The surface this binder covers is mostly helical, a stretch of leucines, isoleucines and valines interspersed with polar and charged residues. It belongs to a LysR family transcriptional regulator from Gammaproteobacteria.

Target sequence: MKTLEQELSRIDLNLLVSLSVLIKEKNVSRAAEKLYLSQPAMSRILGRLRDLFDDPLFYRESNGLQPTAKTLELESQLDEILFSIDGLVNSTTFSAELCEKAFRISTPPLMSKLLTAPLAKAIYDIAPKVTLEEYPSAIDPILLLKEGHVDFSIHIQDTVINDEYHSEKIGYTYPVIYGALNHPLLQRESITIDDCLEYSFVDLSLDIRSTGEYLNPLDAELIKQGKKRTVALRSGQLSTLIESIKDTNRLIIGGHLLEQDSTLGDKFTVIKAFNSEPYMVNINLIEHRRTLTSSPHCWLKSVIINSIKDQFFIPNE

The starting design is a three-helix minibinder of 67 residues: SYPERLRAALEAGDPDDEDGEGSFAGVLINFIRDKDENGPETDEEYENYYKAKRLLDQLKRFFRDNL

All structures and binding changes here are computed, with none measured in the lab.

In the binder, loop residue S23 hydrogen-bonds to the backbone of target S9, and F24 in helix 2 rests against target L13, I85 and V89. Following S23H and F24L, how does predicted binding compare with that of the starting design?

Prediction: The mutant binds worse. H23 loses the hydrogen bond and only grazes target I11, while the smaller L24 no longer reaches V89. Either loss could be responsible, and neither mutation is kept.

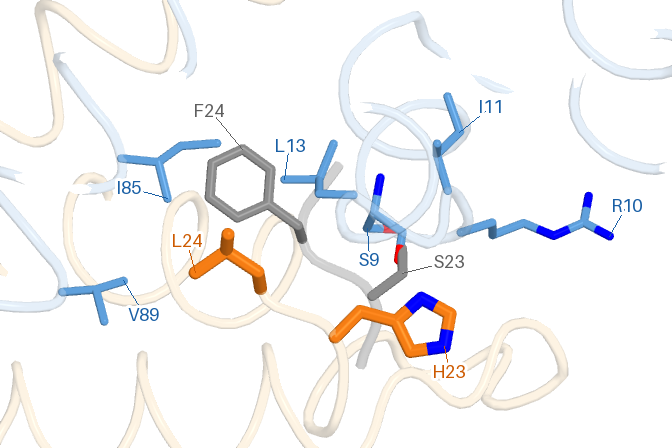
S23H and F24L near target S9, I11, L13, I85 and V89, with old side chains gray, new ones orange and target residues blue. Throughout, dashed lines are the polar contacts of just the one model drawn; the text follows the consensus of the predictions, so the two can differ.

Binder L10, in helix 1, makes a backbone hydrogen bond to target N14. Does L10F reduce modelled binding?

Prediction: No, binding holds. F10 keeps that bond and lays its ring against target L13, N14, V17 and I85. The added contacts bring no evident benefit, so the starting design stays.

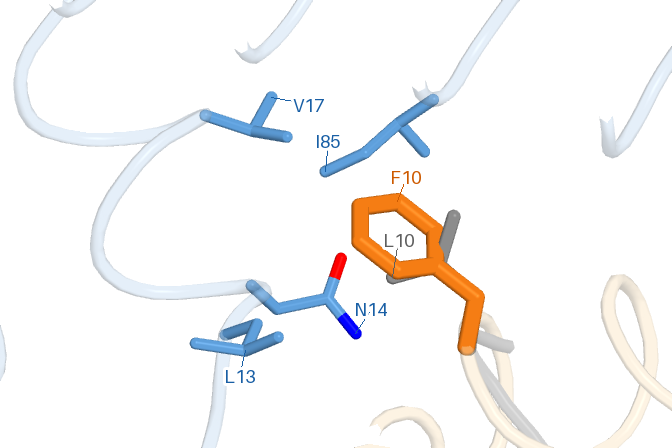
L10F among target L13, N14, V17 and I85, with the old binder overlaid on the new pose.

Binder loop residue E18 forms a backbone hydrogen bond with target R10. True or false: compared with the starting design, E18N changes predicted binding very little.

Prediction: True. N18 has no stable target contact, but binder P15 now meets target R10, I11 and D12, which may compensate. The mutation is dropped.

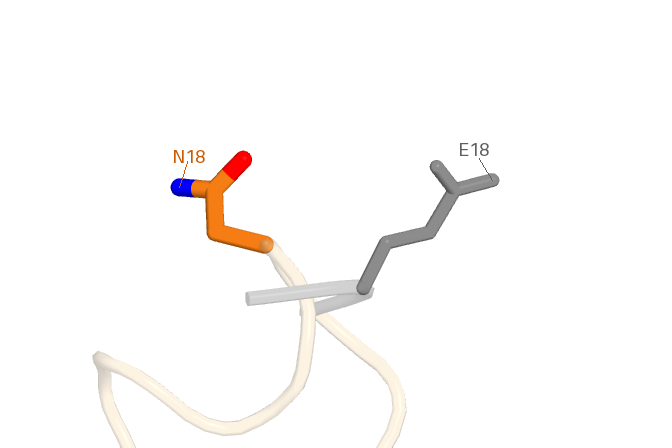
E18N, with the old binder overlaid on the new pose and no target residue close enough to draw.

In binder helix 3, F62 sits among target L16, F53, L74, Q77 and I81. Does F62L bring about stronger computed binding than the starting design shows?

Prediction: No; binding is about the same. L62 retains target L16, Q77 and I81, while binder Y50 and K51 gain contacts with target K301 and C298, respectively. Leucine may fill enough of the site, or those gains may offset its smaller size. F62 stays.

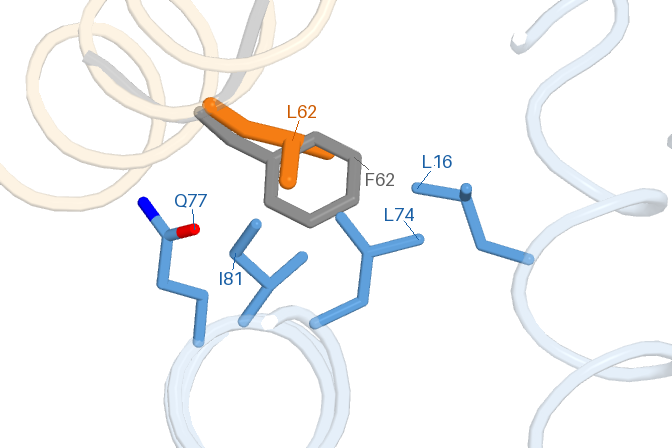
F62L beside target L16, L74, Q77 and I81, with the old binder overlaid on the new pose.

Binder R54, also in helix 3, has no lasting contact with the target. Does R54H give better predicted affinity than the starting design has?

Prediction: Yes, better affinity. H54 lies against target L292 and T293, and contacts form elsewhere, including binder Y50 with target K301 and binder K51 with target C298. The compact ring probably suits this patch better than a long, positive side chain. R54H is carried forward.

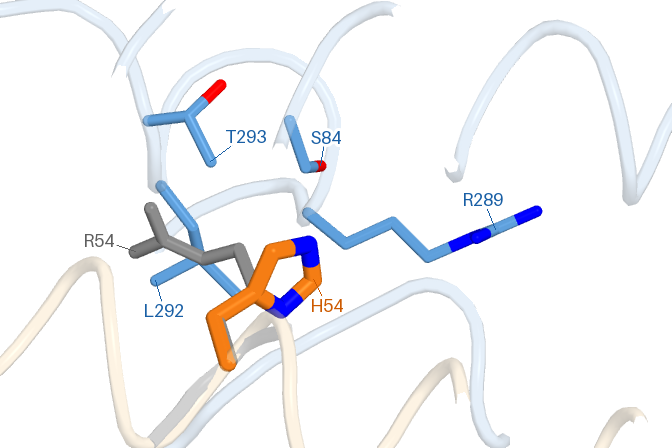
R54H near target S84, R289, L292 and T293, with the old binder overlaid on the new pose.

Binder R7 in helix 1 hydrogen-bonds to target N90 and the V89 backbone; binder Y50 in helix 3 hydrogen-bonds to target E168 and touches K301. After R7K and Y50V, how does modelled binding compare with that of the best design so far?

Prediction: The mutant binds comparably. K7 still touches target V89, V50 loses steady contact, and those hydrogen bonds disappear, suggesting they are dispensable. Neither mutation is retained.

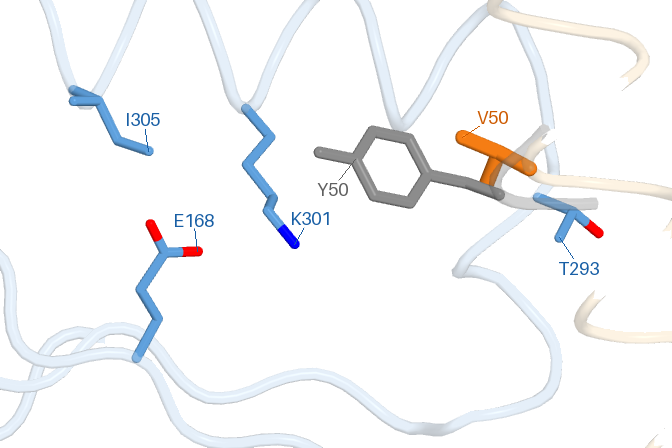
Y50V with target E168, T293, K301 and I305.

Binder F63, late in helix 3, leans on target L8 and I11. Is F63W expected to reduce binding?

Prediction: No, binding holds. The larger ring also reaches target L4 and E7, while binder Y50 stops resting on target K301. There seems to be room for tryptophan without a net reward, and F63 remains.

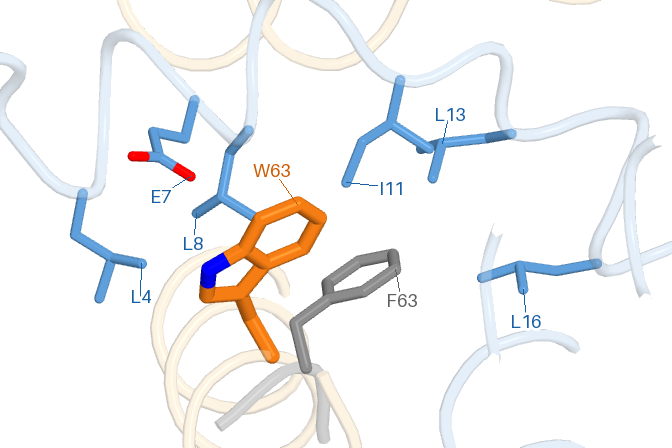
F63W amid target L4, E7, L8, I11, L13 and L16.

Binder loop residue D14 forms a salt bridge with target R48 but lies against target D12, another negative charge. True or false: compared with the best design so far, D14P changes computed binding very little.

Prediction: False; binding improves. P14 nestles against target R10 and D12, and binder S23 settles against target S9. Removing the repulsion, and perhaps stiffening the loop, appears to outweigh the lost salt bridge. D14P joins R54H.

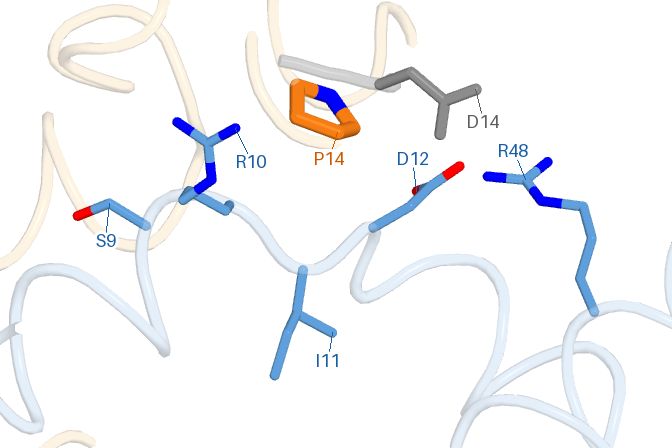
D14P beside target R10, D12 and R48.

Binder F24 covers target L13, I85 and V89, and binder F62 contacts target L16, F53, L74, Q77 and I81. Do F24L and F62V together bring about stronger predicted binding than that of the best design so far?

Prediction: No, binding weakens greatly. L24 keeps only target L13, V62 loses target L16 and L74, and binder F63 shifts from target L4 and E7 toward L13, L16 and L52. Shrinking both hydrophobic side chains likely leaves the interface underfilled, though their shares cannot be separated. Both phenylalanines stay.

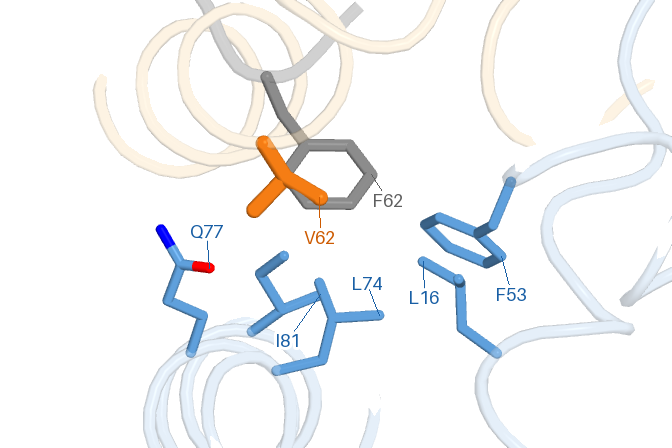
F62V among target L16, F53, L74, Q77 and I81.

Binder L10 now touches target L13 and N14, while A52 in binder helix 3 just brushes target L88. Do L10F and A52S give better modelled affinity than the best design so far has?

Prediction: Yes, better affinity. F10 adds target V17 and I85, S52 remains marginal, and binder D65 gains a hydrogen bond to target Q77, although some contacts with target V89 and L74 lapse. Fuller hydrophobic packing is a plausible reason, but L10F alone makes little difference in the starting design, so A52S or the mutations already kept may matter. Both are carried forward.

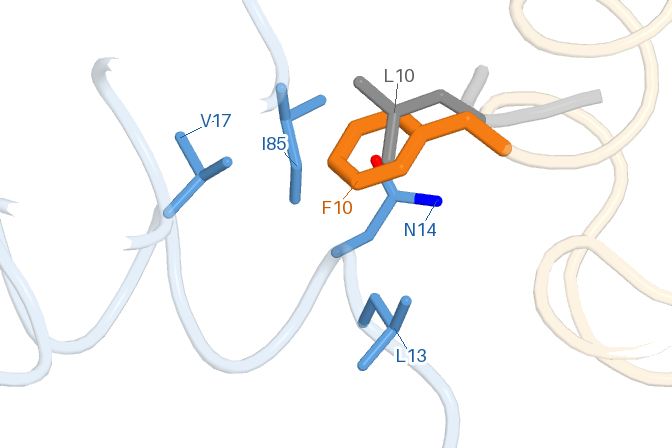
L10F against target L13, N14, V17 and I85.

Binder R61, in helix 3, lies near the similarly charged target R289. Following R61K, how does predicted binding compare with that of the best design so far?

Prediction: The mutant binds comparably. K61 only skims target Q77 and D163. Trading one positive side chain for another probably alters little at so loose a contact, and R61 stays.

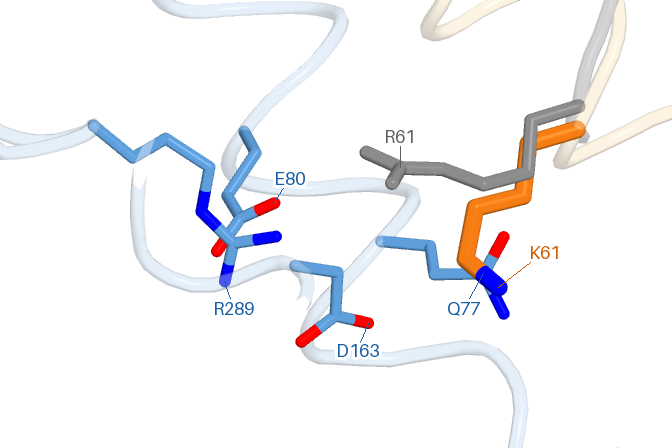
R61K near target Q77, E80, D163 and R289.

Near the end of binder helix 3, D65 hydrogen-bonds to target Q77. Does D65H reduce computed binding?

Prediction: No, binding holds. H65 hardly reaches Q77, but binder F62 and N66 regain target L74, possibly balancing the lost bond. The mutation is set aside.

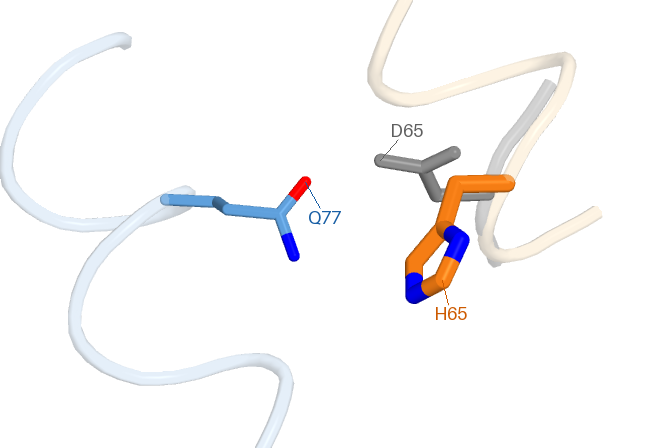
D65H next to target Q77.

Binder L56 in helix 3 grazes target L8, and the binder's terminal L67 rests on target L52 and F53. True or false: compared with the best design so far, L56K with L67V changes predicted binding very little.

Prediction: True. K56 meets target L4, and V67 keeps both neighbors, suggesting a smaller hydrophobic residue suffices there. Other contacts shift, and the salt bridge from binder R33 to target E5 is lost. Neither mutation is kept.

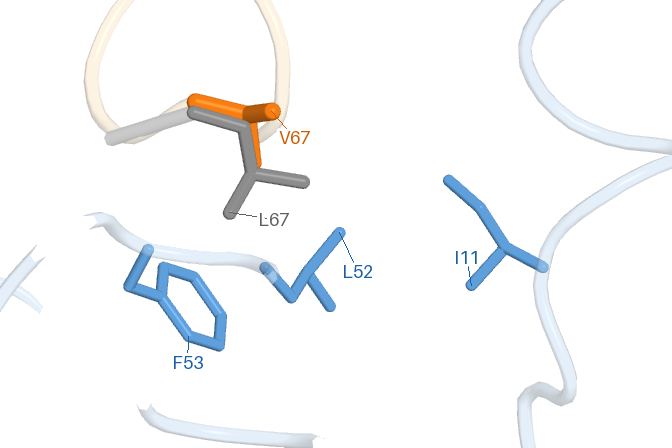
L67V with target I11, L52 and F53.

Binder A25, in helix 2, sits against target L8 and S9. Does A25V bring about stronger modelled binding than that of the best design so far?

Prediction: No; the two are about level. V25 touches the same residues. Binder S23 gains a hydrogen bond to the target S9 backbone, and binder K60 a salt bridge with target E5, so the contacts leave the tie unexplained. A25 stays.

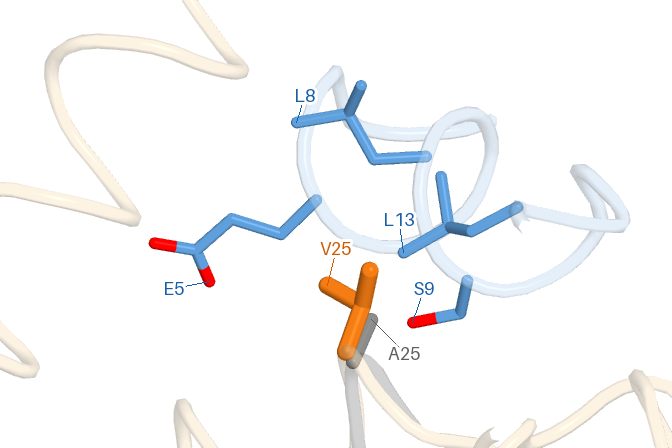
A25V beside target E5, L8, S9 and L13.

Binder L6, in helix 1, lies across target L88 and V89. Does L6A give better expected affinity than the best design so far has?

Prediction: No, about equal affinity. A6 scarcely reaches V89, but binder Y2 now covers target L88, perhaps standing in for the leucine. L6 is retained.

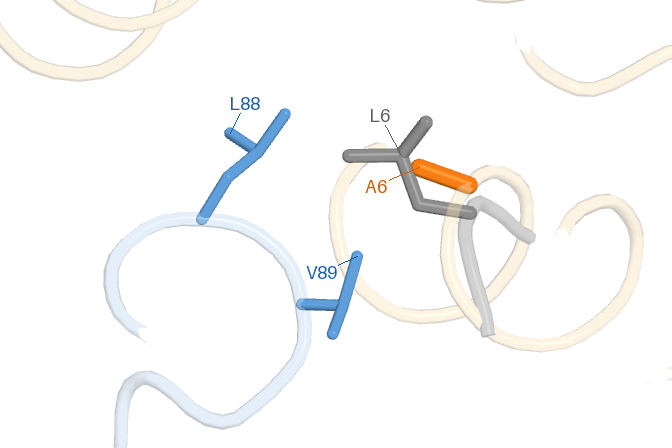
L6A near target L88 and V89.

The best design overall carries L10F, D14P, A52S and R54H, and is predicted to bind far better than the start, with a confidently modelled interface.

Final sequence: SYPERLRAAFEAGPPDDEDGEGSFAGVLINFIRDKDENGPETDEEYENYYKSKHLLDQLKRFFRDNL

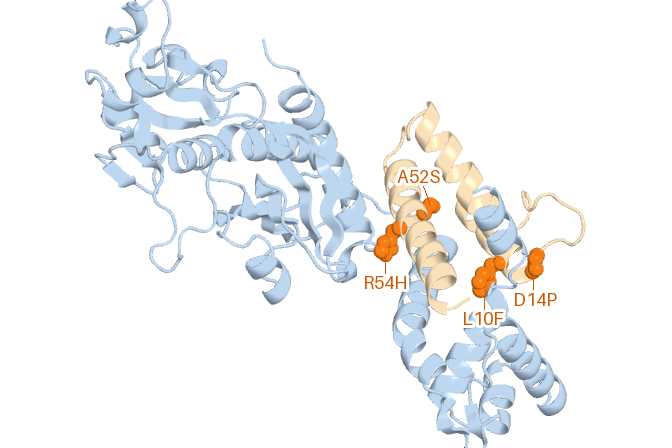
The final complex, with the target pale blue, the binder pale orange and side chains that differ from the start as orange spheres.

For this target, the predictions favor large hydrophobic side chains at the heart of the interface: binder F10 and F24 over target L13 and I85, binder F62 against target L16, F53 and I81, and an aromatic residue at binder position 63 over target L8 and I11. The gain with F10 appears only alongside S52, P14 and H54. Around this core, they favor an uncharged proline at binder position 14, beside target D12, and a compact histidine at 54, against target L292 and T293.

They disfavor aspartate at binder position 14 and, above all, shrinking 24 and 62 together. Leucine at 62 alone is tolerated, but both mutants containing F24L fare worse, each with a second mutation. Binder positions 6, 7, 18, 25, 50, 56, 61, 65 and 67 accept the substitutions tried, so an extra contact or hydrogen bond there is not in itself a reason to expect stronger binding.